The target was a plasmid stabilization system protein from Methanomicrobiales.

Target sequence: MPYEILIPRHVERQIRKIPKKTVSRILDDLEGFADCPDYQRYDVRRIVGSPKTAPRYRMRSGNYRVIFFILHDRLVIEVISIRRKKTGMEY

Starting nanobody, numbered sequentially along the chain: EVQLQESGGGLVQAGGSLRLSCAASGRGLNTYNIGWFRQAPGKEREFVAEIVLLLGDTYYADSVKGRFTISRDNAKNTVYLQMNSLKPEDTAVYYCAAKRYSAKEYRYWGQGTQVTVSS

The structures and binding effects that follow, however plausible, were computed rather than measured.

## Position 101

The first variant changed the binder's tyrosine 101 to tryptophan, and its predicted affinity roughly matched the starting design's. Tyr101, in CDR3, had rested against the target's Lys20 and Val23. With the larger ring, the binder settled differently: Trp101 lay against target Ser24, Leu27, Asp28 and Glu31, hydrogen bonding to Asp28 and, through a backbone contact, to Glu31. The new pose brought no advantage, so the starting design remained the template, the best design so far.

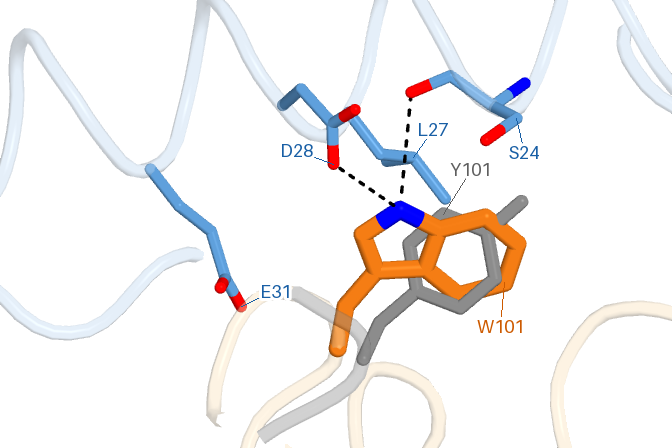
Tyrosine 101 to tryptophan near target Ser24, Leu27, Asp28 and Glu31, with the old binder laid onto the new pose (old side chain gray, new one orange, target residues blue). Dashes in these pictures mark polar contacts in a single prediction; the text goes by what most predictions agree on, which may be fewer bonds.

## Position 104

According to the prediction, changing lysine 104 to arginine made little difference to binding. Neither side chain at this CDR3 position kept a steady contact with the target, so there was probably little to gain or lose. The template stayed.

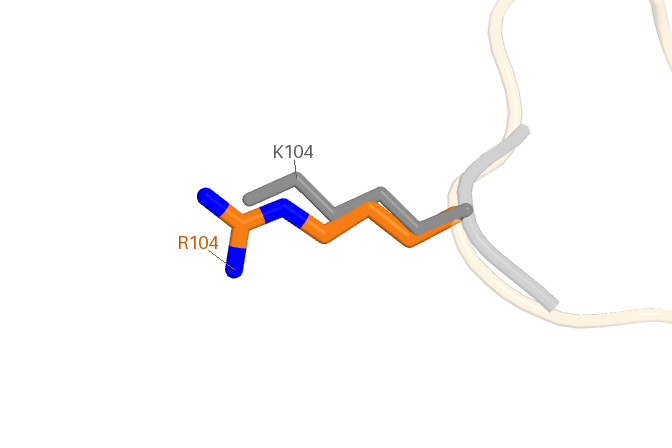
Lysine 104 to arginine, with no target residue close enough to draw.

## Positions 28, 55 and 57

So here was the deal with glycine 28 to asparagine, leucine 55 to arginine and aspartate 57 to phenylalanine: predicted binding was far worse, and the template was kept. Gly28, in CDR1, had only grazed the target's Glu31. In CDR2, Leu55 had nestled against target Glu12, Ile15 and Arg16, while Asp57 formed a salt bridge with that arginine.

The variant had no reliable pose. Removing the negative partner of target Arg16 while adding a positive charge nearby could explain that, but no single replacement could be blamed.

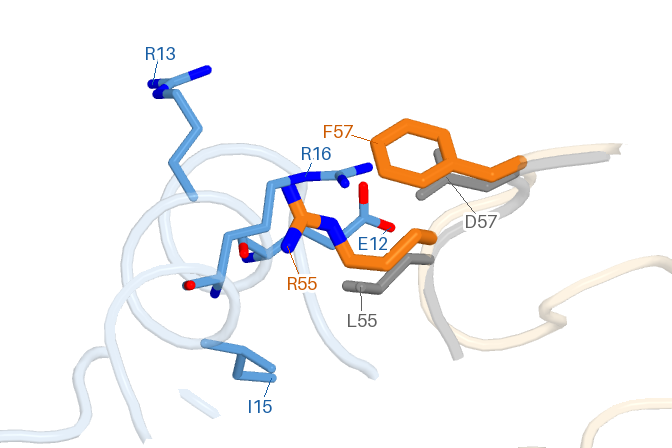
Leucine 55 to arginine and aspartate 57 to phenylalanine, laid onto the template's pose near target Glu12, Arg13, Ile15 and Arg16.

## Position 28

The binder bearing glycine 28 to proline was predicted to stick about as well as the template. Proline restricts a backbone that glycine leaves flexible, and the binder took up another pose, trading its faint touch on target Glu31 for packing against target Leu6. The replacement was not carried forward.

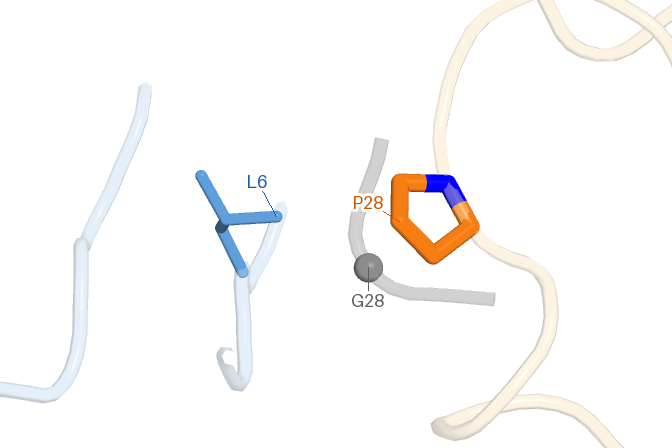
Glycine 28 to proline beside target Leu6, with the old binder laid onto the new pose.

## Positions 27, 101 and 102

It seemed from the prediction that the variant with arginine 27 to lysine, tyrosine 101 to phenylalanine and serine 102 to aspartate bound more strongly than the template. In CDR1, Lys27 kept the salt bridge to target Asp35, though it lost the arginine's packing there. Phe101 covered target Lys20 and Val23 as tyrosine had.

Like the serine, Asp102 lay against target Lys20 and Lys21 and hydrogen bonded to Ser24, but it also packed against Ser24. A negative charge beside those lysines was a plausible source of the gain, although it was not tested alone. All three replacements entered the template.

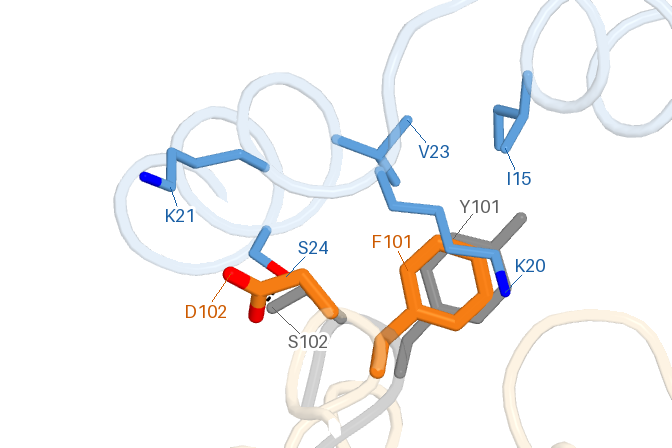
Serine 102 to aspartate and tyrosine 101 to phenylalanine, with target Ile15, Lys20, Lys21, Val23 and Ser24.

## Positions 27, 30 and 57

Next came lysine 27 to asparagine, asparagine 30 to alanine and aspartate 57 to tryptophan. Predicted affinity worsened sharply, and the template stood. The binder's Asn30 had held no steady contact, but Lys27 and Asp57 had formed salt bridges with target Asp35 and Arg16, respectively. Neutral side chains could preserve neither bridge, which may be why no convincing complex emerged.

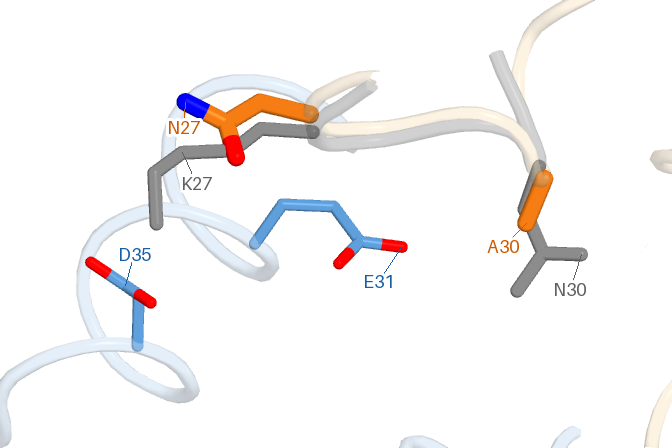
Lysine 27 to asparagine and asparagine 30 to alanine, laid onto the template's pose near target Glu31 and Asp35.

## Positions 52, 101 and 102

This variant carried valine 52 to serine, phenylalanine 101 to tryptophan and aspartate 102 to threonine; predicted affinity fell far below the template's. Position 52, in CDR2, had no lasting target contact before or after. The pose changed, however. Trp101 left the site at target Lys20 and Val23 for Ile5 and Leu27, hydrogen bonding to the Leu27 backbone. Thr102 abandoned the target's lysines and Ser24, packing against Asp28 and hydrogen bonding to Glu31.

Tryptophan had again coincided with a shifted pose, but it had cost nothing evident on its own, so the other replacements or the combination probably mattered. None was kept.

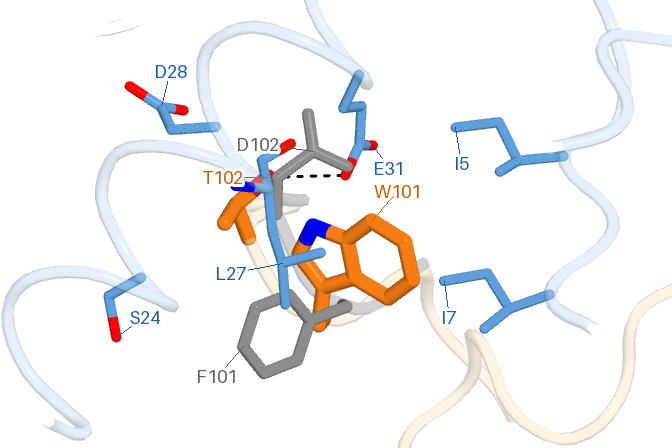
Aspartate 102 to threonine and phenylalanine 101 to tryptophan near target Ile5, Ile7, Ser24, Leu27, Asp28 and Glu31, with the old binder laid onto the new pose.

## Position 101 again

According to the prediction, returning phenylalanine 101 to tyrosine made the binder hold the target better. Both rings lay against target Lys20 and Val23, so the contacts did not explain the benefit of the hydroxyl. Tyr101 rejoined the template. The result also suggested that the earlier three-replacement gain had come from Lys27, Asp102 or both.

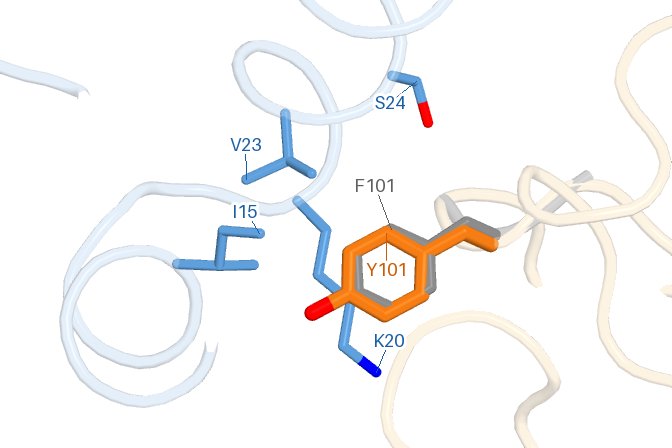
Phenylalanine 101 to tyrosine, with target Ile15, Lys20, Val23 and Ser24.

## Positions 27, 28 and 57

Here was the story with lysine 27 to tyrosine, glycine 28 to tryptophan and aspartate 57 to leucine: the variant was expected to bind far more weakly. It put bulky rings beside the target's acidic Glu31 and Asp35, and removed the charges that had paired with target Asp35 and Arg16. No dependable pose was found, and the template remained. Every variant lacking Asp57 had now fared badly, though always with other replacements present.

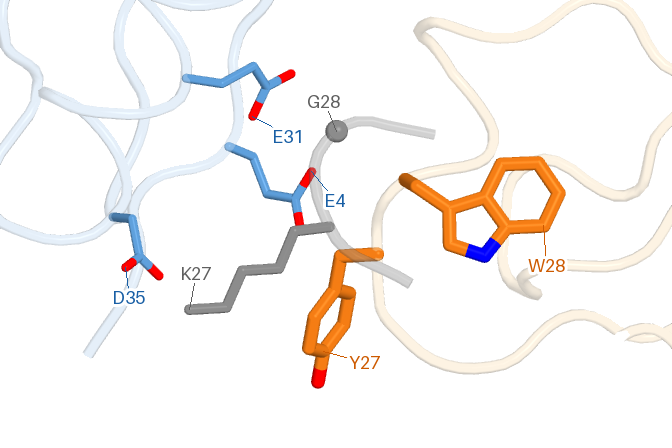
Lysine 27 to tyrosine and glycine 28 to tryptophan, laid onto the template's pose near target Glu4, Glu31 and Asp35.

## Positions 28 and 31

The binder bearing glycine 28 to arginine and threonine 31 to arginine stuck better than the template in the prediction. Where glycine had merely brushed target Glu31, Arg28 packed against it, formed a salt bridge with Asp35 and hydrogen bonded to the backbone of Tyr3. The binder's Arg31 kept threonine's packing on target Leu27, and added packing on Glu31, salt bridges to Asp28 and Glu31, and a hydrogen bond to the Ser24 backbone.

Elsewhere, the binder's Lys27 gave up its bridge to target Asp35, Leu54 lost touch with target Ile15, and Leu55 gained a backbone hydrogen bond with target Arg16. Long, positive side chains apparently suited this acidic helical face, though their separate contributions were unknown. Both joined the template.

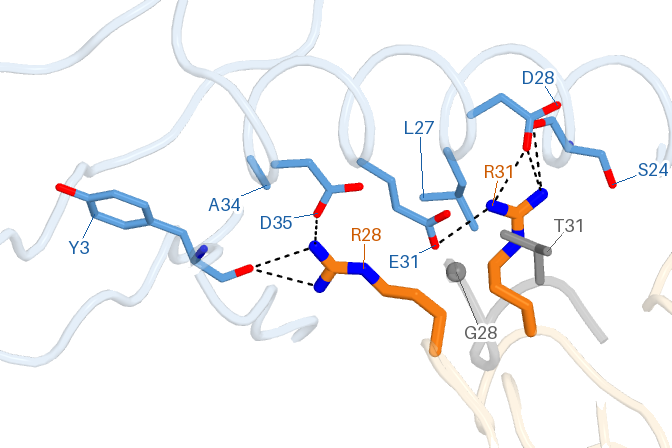
Threonine 31 to arginine and glycine 28 to arginine, with target Tyr3, Ser24, Leu27, Asp28, Glu31, Ala34 and Asp35.

## Positions 28 and 54

With arginine 28 to asparagine and leucine 54 to tryptophan, the variant seemed, as modelled, to bind much less strongly. Asparagine lacked the charge and reach that Arg28 had used at target Asp35 and Tyr3. In CDR2, tryptophan may have been too bulky for the spot where Leu54 met target Leu27. Without a trustworthy pose, either explanation remained possible, and the template was retained.

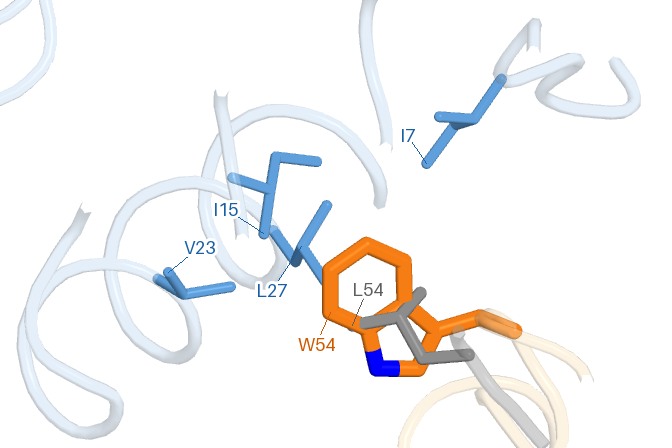
Leucine 54 to tryptophan, with target Ile7, Ile15, Val23 and Leu27.

## Position 54

Then came leucine 54 to lysine, on its own. Predicted affinity dropped steeply, and the binder found no credible placement. Leu54 had packed against target Leu27, near the equally nonpolar Ile7, Ile15 and Val23. Burying a charged amino group in such surroundings would probably be costly. The leucine stayed, its modest contact evidently more important than it looked.

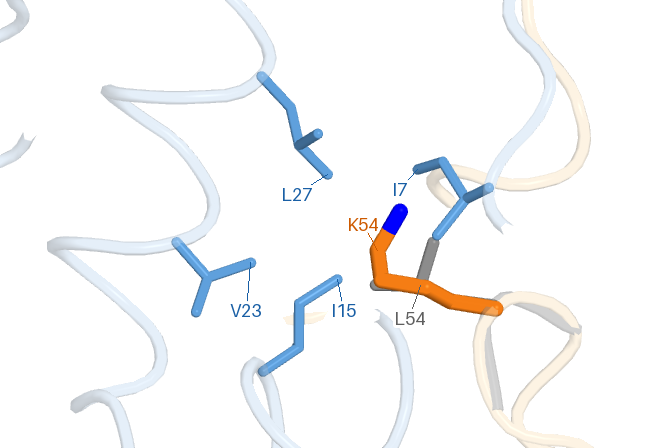
Leucine 54 to lysine, with target Ile7, Ile15, Val23 and Leu27.

## Positions 54 and 101

This variant combined leucine 54 to glutamine with tyrosine 101 to arginine; computed affinity decreased greatly, and no clear pose emerged. Glutamine offered a polar amide where leucine had touched target Leu27. Arginine replaced the ring against target Lys20 and Val23 with a positive charge that the lysine might repel. Either could have done the damage, and neither was adopted.

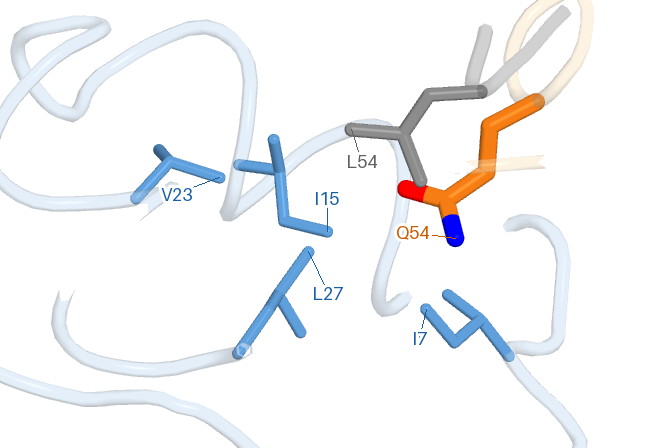
Leucine 54 to glutamine, laid onto the template's pose near target Ile7, Ile15, Val23 and Leu27.

## Positions 101 and 102

According to the prediction, the variant with tyrosine 101 to phenylalanine and aspartate 102 to threonine bound worse than the template. Phe101 still lay against target Lys20 and Val23. Thr102 kept only target Lys20, losing Lys21 and Ser24, while the binder's Arg31 picked up a hydrogen bond to Ser24. The lost charge and contacts may have hurt, but phenylalanine had already trailed tyrosine, so threonine's share was uncertain. The template held.

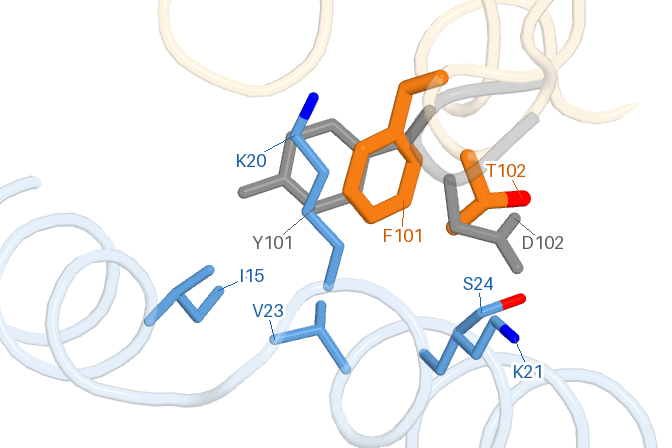
Aspartate 102 to threonine and tyrosine 101 to phenylalanine, with target Ile15, Lys20, Lys21, Val23 and Ser24.

## Positions 31 and 102

As for arginine 31 to lysine with aspartate 102 to glutamate, the deal was this: predicted binding stayed about the same. Lys31 kept the salt bridges to target Asp28 and Glu31 and the packing on Glu31, while losing Leu27 and the Ser24 backbone. Glu102 reproduced aspartate's contacts with target Lys20, Lys21 and Ser24. Charge appeared to matter more than exact shape here, and the template went unchanged.

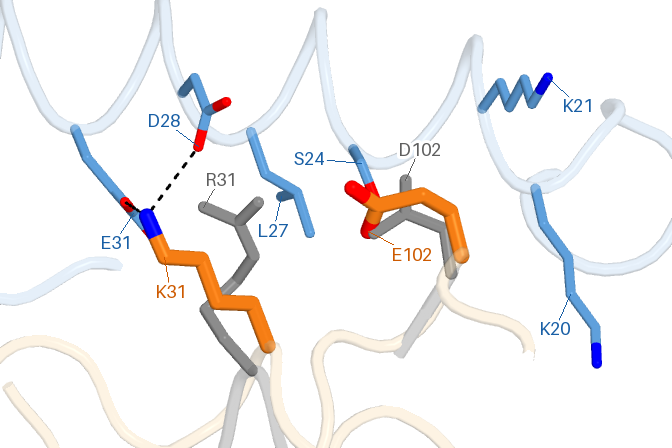
Arginine 31 to lysine and aspartate 102 to glutamate, with target Lys20, Lys21, Ser24, Leu27, Asp28 and Glu31.

## Positions 31 and 101

The binder bearing arginine 31 to lysine and tyrosine 101 to glutamate was predicted to stick far worse, with no well-defined pose. Lys31 had been tolerated in the previous variant, so suspicion fell mainly on Glu101. Although its charge might have complemented target Lys20, it probably could not replace a ring's packing against that lysine and Val23. The template was kept.

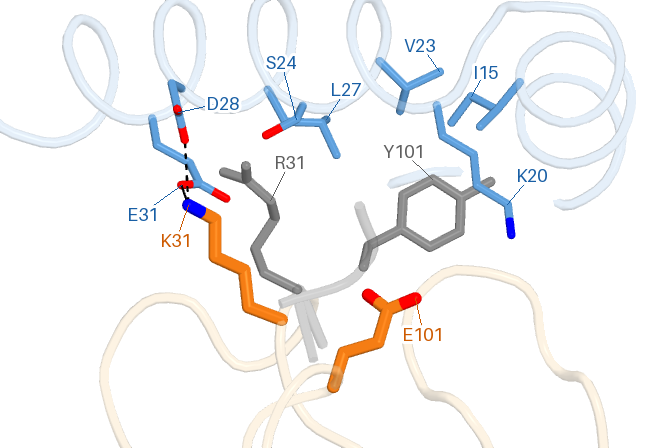
Arginine 31 to lysine and tyrosine 101 to glutamate, with target Ile15, Lys20, Val23, Ser24, Leu27, Asp28 and Glu31.

## The design and its target

The best design carried four replacements: arginine 27 to lysine, glycine 28 to arginine, threonine 31 to arginine and serine 102 to aspartate. It was predicted to bind far better than the starting nanobody, with a confidently modelled interface.

Final sequence: EVQLQESGGGLVQAGGSLRLSCAASGKRLNRYNIGWFRQAPGKEREFVAEIVLLLGDTYYADSVKGRFTISRDNAKNTVYLQMNSLKPEDTAVYYCAAKRYDAKEYRYWGQGTQVTVSS

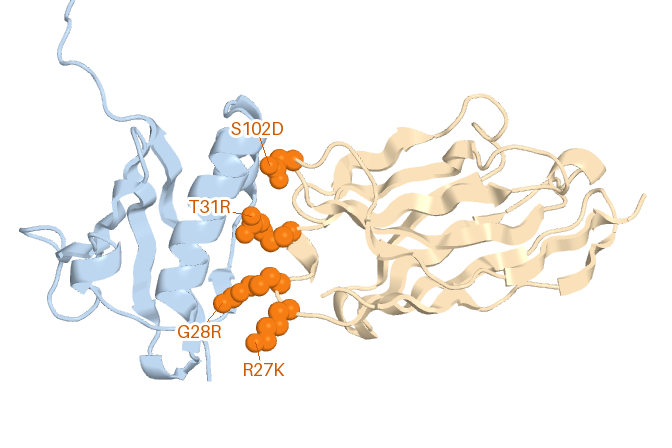
The whole final complex, with the target pale blue, the binder pale orange and side chains that differ from the start as orange spheres.

The predictions favored charges matched to each patch of the target. Its acidic Asp28, Glu31 and Asp35 suited long, positive side chains at binder positions 28 and 31, supported by the binder's Arg100, which bridged to Asp28 and was never varied. Target Lys20, Lys21 and Ser24 suited aspartate or glutamate at binder position 102, and target Arg16 paired with the binder's Asp57.

They also favored preserving the packing: the binder's Leu54 on target Leu27, Leu55 against target Glu12, Ile15 and Arg16, and Tyr101 on target Lys20 and Val23. At position 101, tyrosine beat phenylalanine, while tryptophan shifted the pose without a gain. The clearest thing to avoid was lysine at position 54. On evidence from combined replacements only, the predictions also argued against bulky or polar residues at 54, a charge at 101, threonine at 102 and giving up Asp57.